Side-chain swaps in a minibinder for Stage 0 sporulation protein A homolog

The target is Stage 0 sporulation protein A homolog, from the Terrabacteria group.

Target sequence: MERKKVILIEDEVKLARFVELELRYEGYDVTVCHDGREGLQMVTDGNYDMILLDLMLPGLTGIEICRRVRKFSNVPIIMLTAKDETMDKVAGLDSGADDYLTKPFAIEELLARMRVAFKHAHAGGAKKVILEVQGLEIDTDKRMVTVNGTVVDLTKKEYELLLYLVQNKNIVLSREQILNEVWGYSYIGETNVVDVYIRYLRSKIDEAFGIKYIHTIRGVGYYVKDE

Starting binder: QEELLKVLKKQYLALARQANAFQRYIIESAEEEDEDMDEEEKEEEDAAIEAEMEALFPAYHPVKTAYYQVKAEIEAARQ

In silico complex, binder last:
Amino acid sequence: MERKKVILIEDEVKLARFVELELRYEGYDVTVCHDGREGLQMVTDGNYDMILLDLMLPGLTGIEICRRVRKFSNVPIIMLTAKDETMDKVAGLDSGADDYLTKPFAIEELLARMRVAFKHAHAGGAKKVILEVQGLEIDTDKRMVTVNGTVVDLTKKEYELLLYLVQNKNIVLSREQILNEVWGYSYIGETNVVDVYIRYLRSKIDEAFGIKYIHTIRGVGYYVKDE
Amino acid sequence: QEELLKVLKKQYLALARQANAFQRYIIESAEEEDEDMDEEEKEEEDAAIEAEMEALFPAYHPVKTAYYQVKAEIEAARQ
Repeated sequence: MERKKVILIEDEVKLARFVELELRYEGYDVTVCHDGREGLQMVTDGNYDMILLDLMLPGLTGIEICRRVRKFSNVPIIMLTAKDETMDKVAGLDSGADDYLTKPFAIEELLARMRVAFKHAHAGGAKKVILEVQGLEIDTDKRMVTVNGTVVDLTKKEYELLLYLVQNKNIVLSREQILNEVWGYSYIGETNVVDVYIRYLRSKIDEAFGIKYIHTIRGVGYYVKDE
Repeated sequence: QEELLKVLKKQYLALARQANAFQRYIIESAEEEDEDMDEEEKEEEDAAIEAEMEALFPAYHPVKTAYYQVKAEIEAARQ
């Protein structure tokens, strides 16, 4: 049973419980948090499909939480605002929120906006989040890799290397470019670590699925080919 | 079946309006508690709000579910 996971960050306990009960009756897996700092920590540590976020929170403001989340995630965020917070709505949208809703709100309007936000994350807005090459897909929000629908389990560095190659598909990347981007300019180890991790990726992807994704141009570097 | 759908729709919308009015009450009550209530009054208000939630949602959601179920059955029958 696959339920969408929603976190509600709202300091007013009775309102949060009202919204929580409505969402649970609609079949959502709901987590509630009443503090902004704790809420940000939970979003950072967890994998939620949507964030419902009040602007006025103890700890961190909703705007600041949204800005911090957008540094690492495109998860749908709907801001919940008080009626007299019009200027905060503009700042909320400028911080990367997907929508906002003024309290009090009709629960059916919240549900409709949630459905729209999920739809946009899945279809149009997800094109920049989902990278695809010949049945290999990378979901950058979930940090999940599939080949023809089968999940591939990669280490952090293997994922980062694959992502860099796919983001630059059809472009030959030198060992030094890869080293600098994936391991960083301050990396003091040997450049052959790139070759080792290419071998790891080929074992888990090319060899496992019988499709050549990662190509070598001897003396030049590596690339992923779109054909 | 269409008469049943009309009855369910009317009930569903009435309960939805009641739920929305209750949400407004929760918000307004929280604002007033900060200014005018002593601790005993706050505890009584909190208990009343909790009791209303426990009464409202079991009444509301079965009607909503029945409405959408009957609506889907009518649409399927029309092919």

The structures and binding effects described here are computed, so they are plausible estimates at best, and none has been measured.

The first step swaps binder Asn20, which rests against target Ala106 from the first helix, to Tyr. The result is a better predicted binder and becomes the parent. Tyr20 lies against target Pro104 and Phe105, and binder Tyr60 gains contact with target Ile107. An aromatic ring probably covers this nonpolar stretch of loop better than a small amide does.

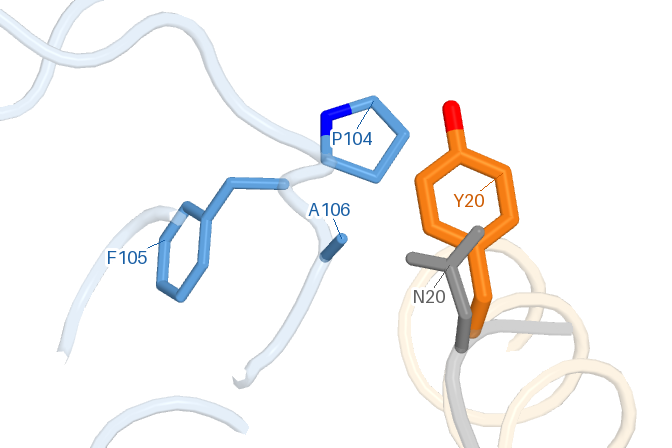
Binder Asn20 to Tyr, with the old side chain gray, the new one orange, and target Pro104, Phe105 and Ala106 blue. These views use one predicted model apiece and draw its polar contacts as dashes; some don't hold up in repeat predictions, and the text doesn't count them.

Next comes binder Leu13 to Lys, at a first-helix position with no consistent target contact. Predicted binding is essentially unchanged, and the parent stays. Lysine does not engage the target either, which likely explains the indifference.

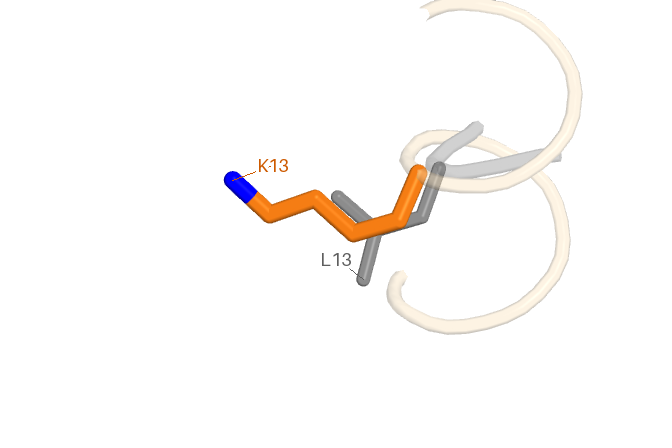
Binder Leu13 to Lys, with no target residue near enough to show.

Binder Ile26, nestled against target Lys14, Leu15 and Phe18, is swapped to Leu. The variant ranks far lower and is dropped. No reliable bound arrangement emerges, so there are no new contacts to read. Since the two residues are equally large and similarly greasy, the branching of isoleucine may be what suits this target helix.

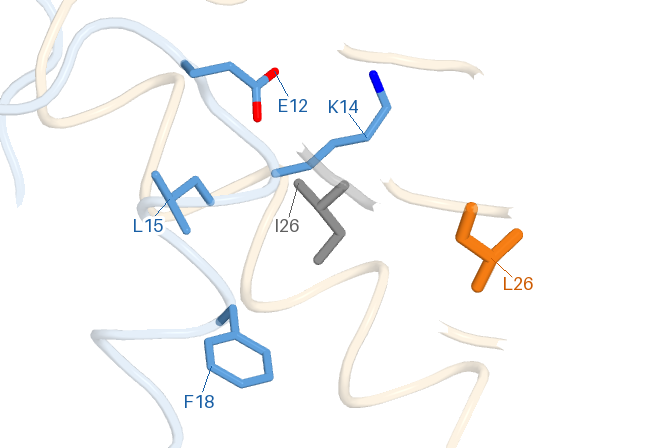
Binder Ile26 to Leu, overlaid on the parent's pose beside target Lys14, Leu15 and Phe18.

Binder Ala30 to Arg replaces a methyl group that touches target Glu12. This is predicted to diminish binding sharply, so alanine stays. The binder's placement becomes uncertain. Although arginine could in principle pair with the glutamate, there may be too little room for it.

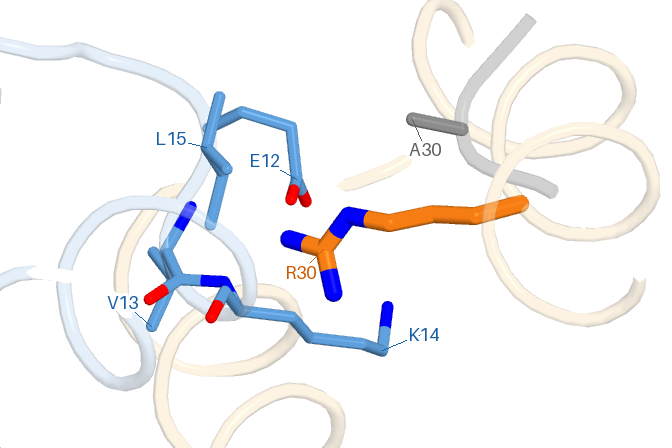
Binder Ala30 to Arg, overlaid on the parent's pose near target Glu12, Val13 and Lys14.

On the second helix, binder Glu50 to Ile changes a residue that forms a salt bridge with target Arg17. The modelled interaction gets weaker, and the swap is discarded. Ile50 leans on target Lys14 instead. Other contacts shift, with new hydrogen bonds to target Tyr25 but binder Phe22 and Ile26 leaving target Phe18. The lost charge pair is a likely cause, perhaps along with this rearrangement.

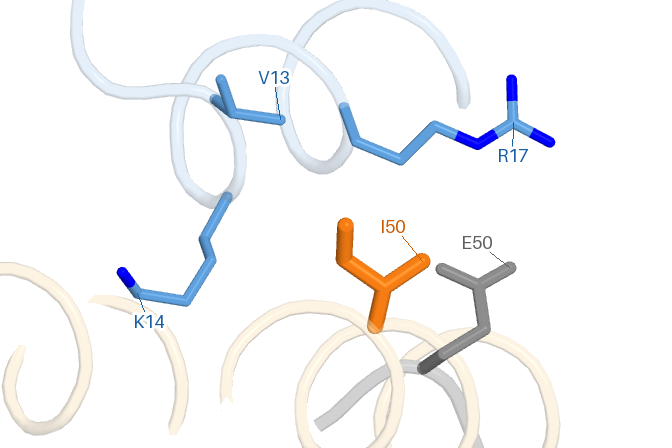
Binder Glu50 to Ile, with target Val13, Lys14 and Arg17.

Binder Tyr60, which touches target Ile107 and hydrogen-bonds to target Glu108, becomes Lys. The predicted loss is large, and tyrosine is retained. The variant has no dependable docking position. A positive charge near the glutamate apparently cannot replace a ring that offers both nonpolar surface and a hydroxyl.

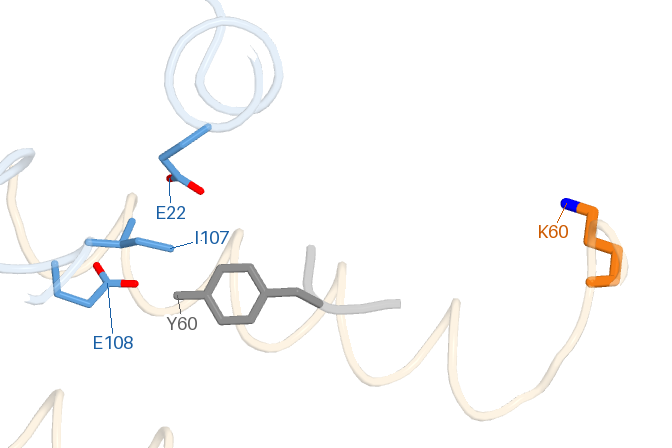
Binder Tyr60 to Lys, overlaid on the parent's pose with target Glu22, Ile107 and Glu108.

Binder Phe57 to Tyr adds a hydroxyl to a ring sitting among target Phe18, Leu21, Glu22 and Tyr25. This makes a much poorer predicted binder, which is set aside. Its complex is too uncertain to interpret, but the hydroxyl may be forced into a snug, largely nonpolar site without a good partner.

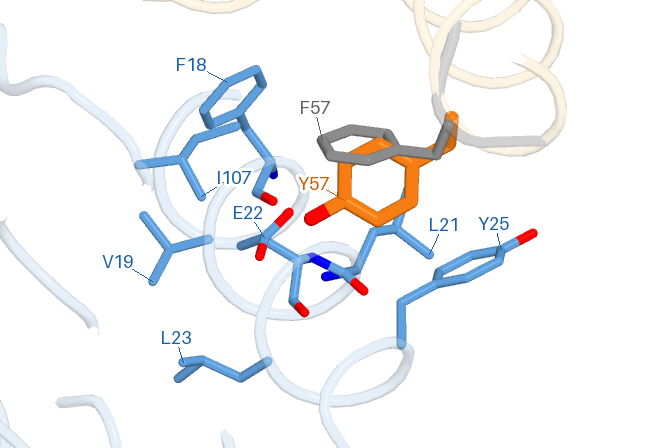
Binder Phe57 to Tyr, overlaid on the parent's pose among target Phe18, Leu21, Glu22 and Tyr25.

Binder Tyr20, lying against target Pro104 and Phe105, is then swapped to Phe. The two rank about level, so the parent keeps tyrosine. Phenylalanine meets the same residues, suggesting that the ring matters here and the hydroxyl is dispensable.

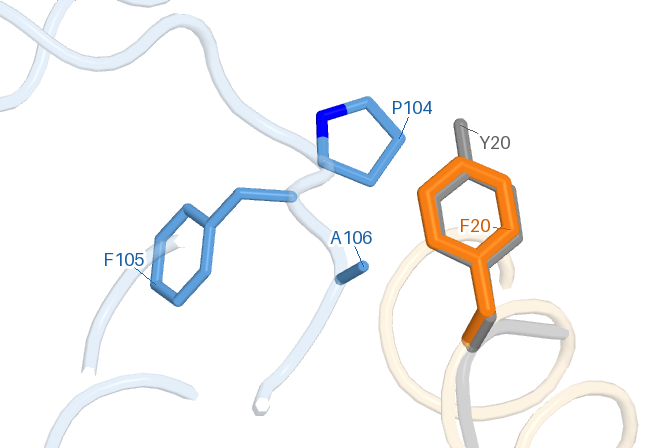
Binder Tyr20 to Phe, with target Pro104, Phe105 and Ala106.

Binder Arg24 to Lys alters another neighbour of target Pro104. The modelled interaction holds steady, and the parent is unchanged. Lysine still touches the proline, though binder His61 loses its hydrogen bond to target Glu22. Either long, flexible, positive side chain seems to serve.

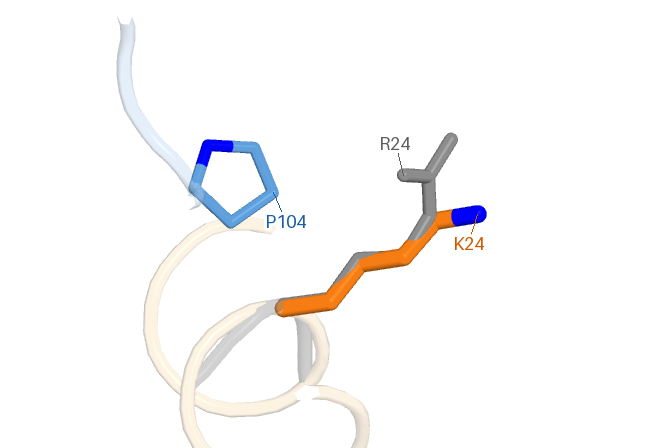
Binder Arg24 to Lys beside target Pro104, with the parent overlaid on the new pose.

Binder Ala19, which only grazes target Phe18 and Ile107, is swapped to Leu. This is predicted to boost binding, and the variant becomes the parent. Leu19 makes full contact with both residues, while binder Tyr60 gives up its contact with target Ile107. The larger side chain probably fills a hydrophobic gap that alanine leaves open.

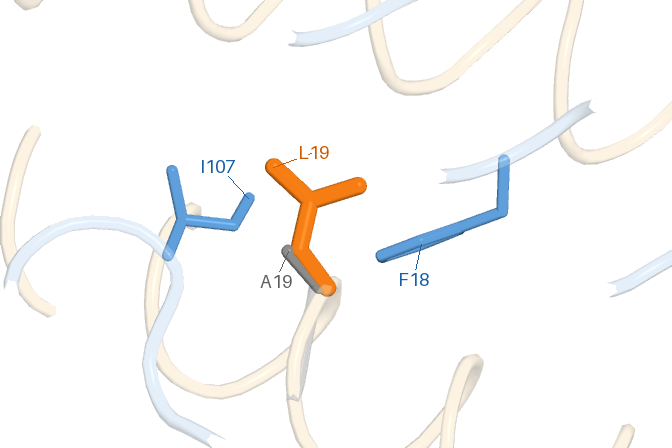
Binder Ala19 to Leu, with target Phe18 and Ile107.

Binder Lys64 to Ala shortens a side chain that forms salt bridges with target Glu26 and Glu108. The design ranks lower and is not kept. Ala64 has no lasting contact with the target, and a new contact between binder Tyr68 and target Glu108 evidently does not compensate. This acidic patch appears to favor a positive partner.

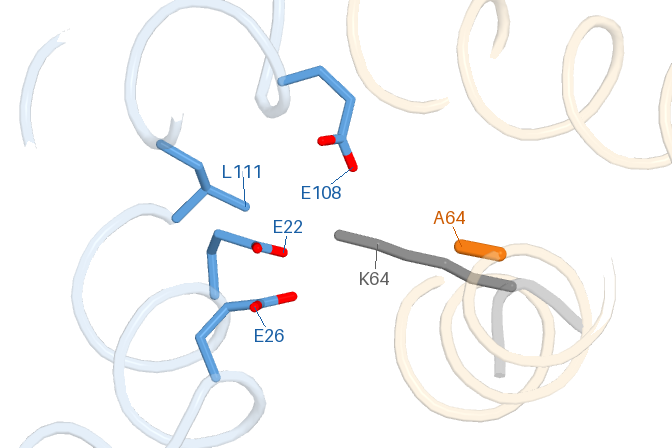
Binder Lys64 to Ala, with target Glu22, Glu26 and Glu108.

The next step returns to the binder ring among target Phe18, Leu21, Glu22 and Tyr25, swapping Phe57 to Trp. It brings a predicted loss, so phenylalanine remains. Trp57 trades target Tyr25 for Ile107, and binder Met53 loses touch with target Lys14. The bigger ring may fit awkwardly, yet it costs less than tyrosine, so shape and the placement of polar atoms seem to matter more than size alone.

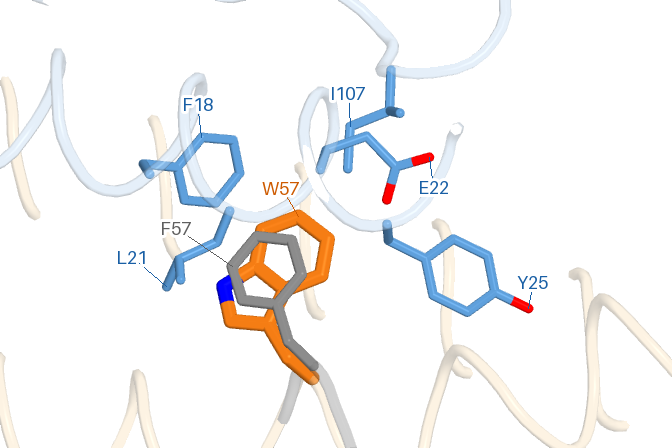
Binder Phe57 to Trp, with target Phe18, Leu21, Glu22, Tyr25 and Ile107.

Binder Gln23 sits among target Leu15, Phe18, Pro104 and Phe105, hydrogen-bonding to the backbone of the last, and is swapped to Phe. The modelled interaction gets far weaker, and the swap is rejected. The ring keeps those neighbours and reaches target Val19, but the hydrogen bond is gone, as are some contacts with target Lys14 and Ile107. Glutamine likely satisfies a backbone group that added nonpolar surface cannot.

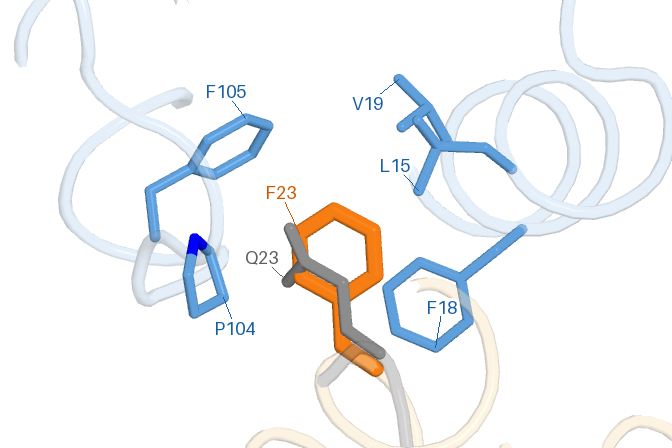
Binder Gln23 to Phe, with target Leu15, Phe18, Val19, Pro104 and Phe105.

Binder Arg24 to Trp revisits the contact with target Pro104. The variant is a poorer predicted binder, and arginine stays. Tryptophan touches the same proline, so the contacts do not explain the drop. Given that lysine is tolerated, flexibility or positive charge may count.

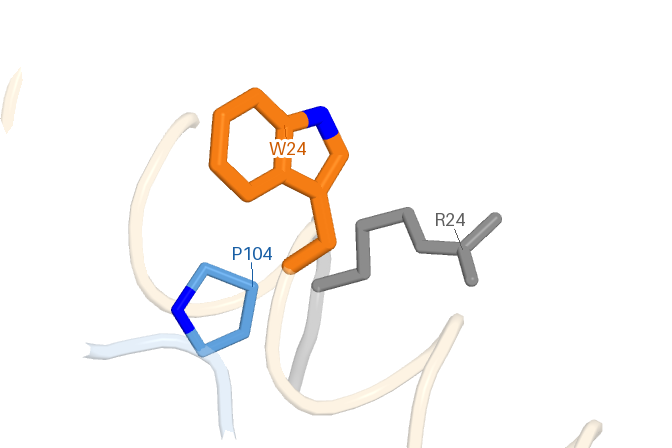
Binder Arg24 to Trp, beside target Pro104.

Binder Pro58, which just brushes target Tyr25 from the second helix, becomes Gly. The swap yields a predicted gain and is carried into the parent. Glycine has no stable target contact itself, but binder Phe57 and Tyr60 now reach target Ile107, and binder His61 gains a backbone hydrogen bond with target Tyr25. Meanwhile binder Ile26 leaves target Phe18, and binder Phe57 leaves target Tyr25. Removing proline may let the helix settle more comfortably against the target.

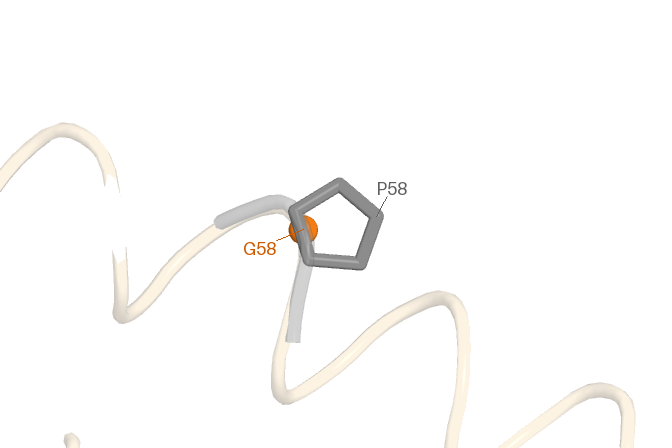
Binder Pro58 to Gly, with the parent overlaid on the new pose and no target residue near enough to show.

Binder Lys9 to Arg changes a residue in marginal contact with target Glu176. Predicted binding hardly moves, and the parent stands. Arg9 finds no regular partner, and binder Lys71 loses its salt bridge to that glutamate, suggesting that this edge of the interface contributes little.

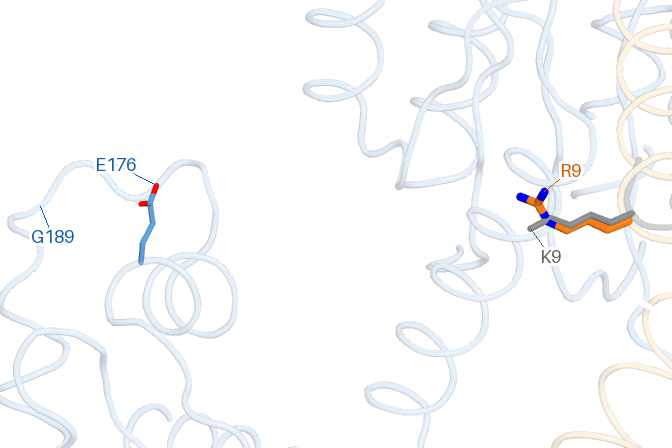
Binder Lys9 to Arg, with target Glu176 and Gly189.

Binder Lys64, now paired with target Glu22, Glu26 and Glu108 and resting against target Tyr25, is swapped to Tyr. The variant ranks much lower and is dropped. Tyr64 only skims target Glu26, and binder His61 and Thr65 lose their hydrogen bonds to the target. As with alanine, the missing charge is the likely cause, and the bulky ring may also disturb its neighbours.

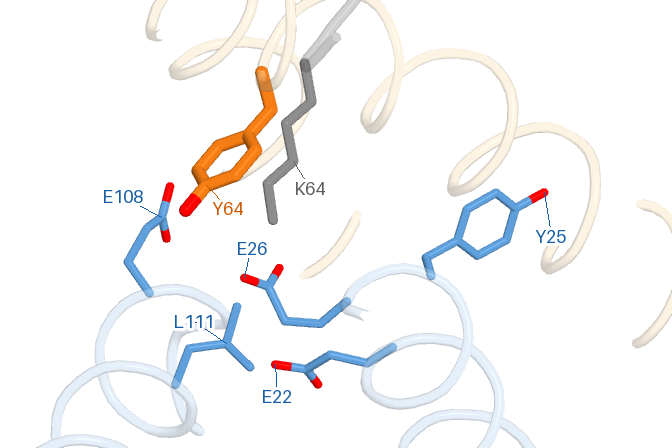
Binder Lys64 to Tyr, with target Glu22, Tyr25, Glu26 and Glu108.

The best design overall combines Asn20 to Tyr, Ala19 to Leu and Pro58 to Gly. It is a far better predicted binder than the start, and its interface is modelled with confidence.

Final binder: QEELLKVLKKQYLALARQLYAFQRYIIESAEEEDEDMDEEEKEEEDAAIEAEMEALFGAYHPVKTAYYQVKAEIEAARQ

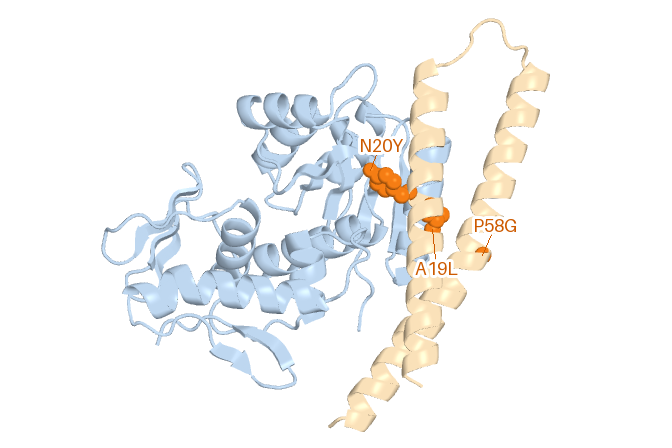
The final complex, with the target pale blue, the binder pale orange, and side chains that differ from the start as orange spheres.

The predictions favor a binder that covers the target's nonpolar surface from Leu15, Phe18 and Leu21 across to Pro104, Phe105 and Ile107. On the binder, that means leucine at 19, an aromatic ring at 20, isoleucine at 26, phenylalanine at 57 and tyrosine at 60. They also favor specific polar partners: binder Gln23 for the backbone of target Phe105, binder Glu50 for target Arg17, and binder Lys64 for the target's acidic patch of Glu22, Glu26 and Glu108. Binder position 24 accepts arginine or lysine, while the swaps tried at 9 and 13 make little difference.

On the same computed evidence, the binder should avoid proline at 58, a long side chain such as arginine at 30, tryptophan at 24, and nonpolar or aromatic replacements for those polar partners. Even conservative swaps at 26 and 57 carry large predicted costs.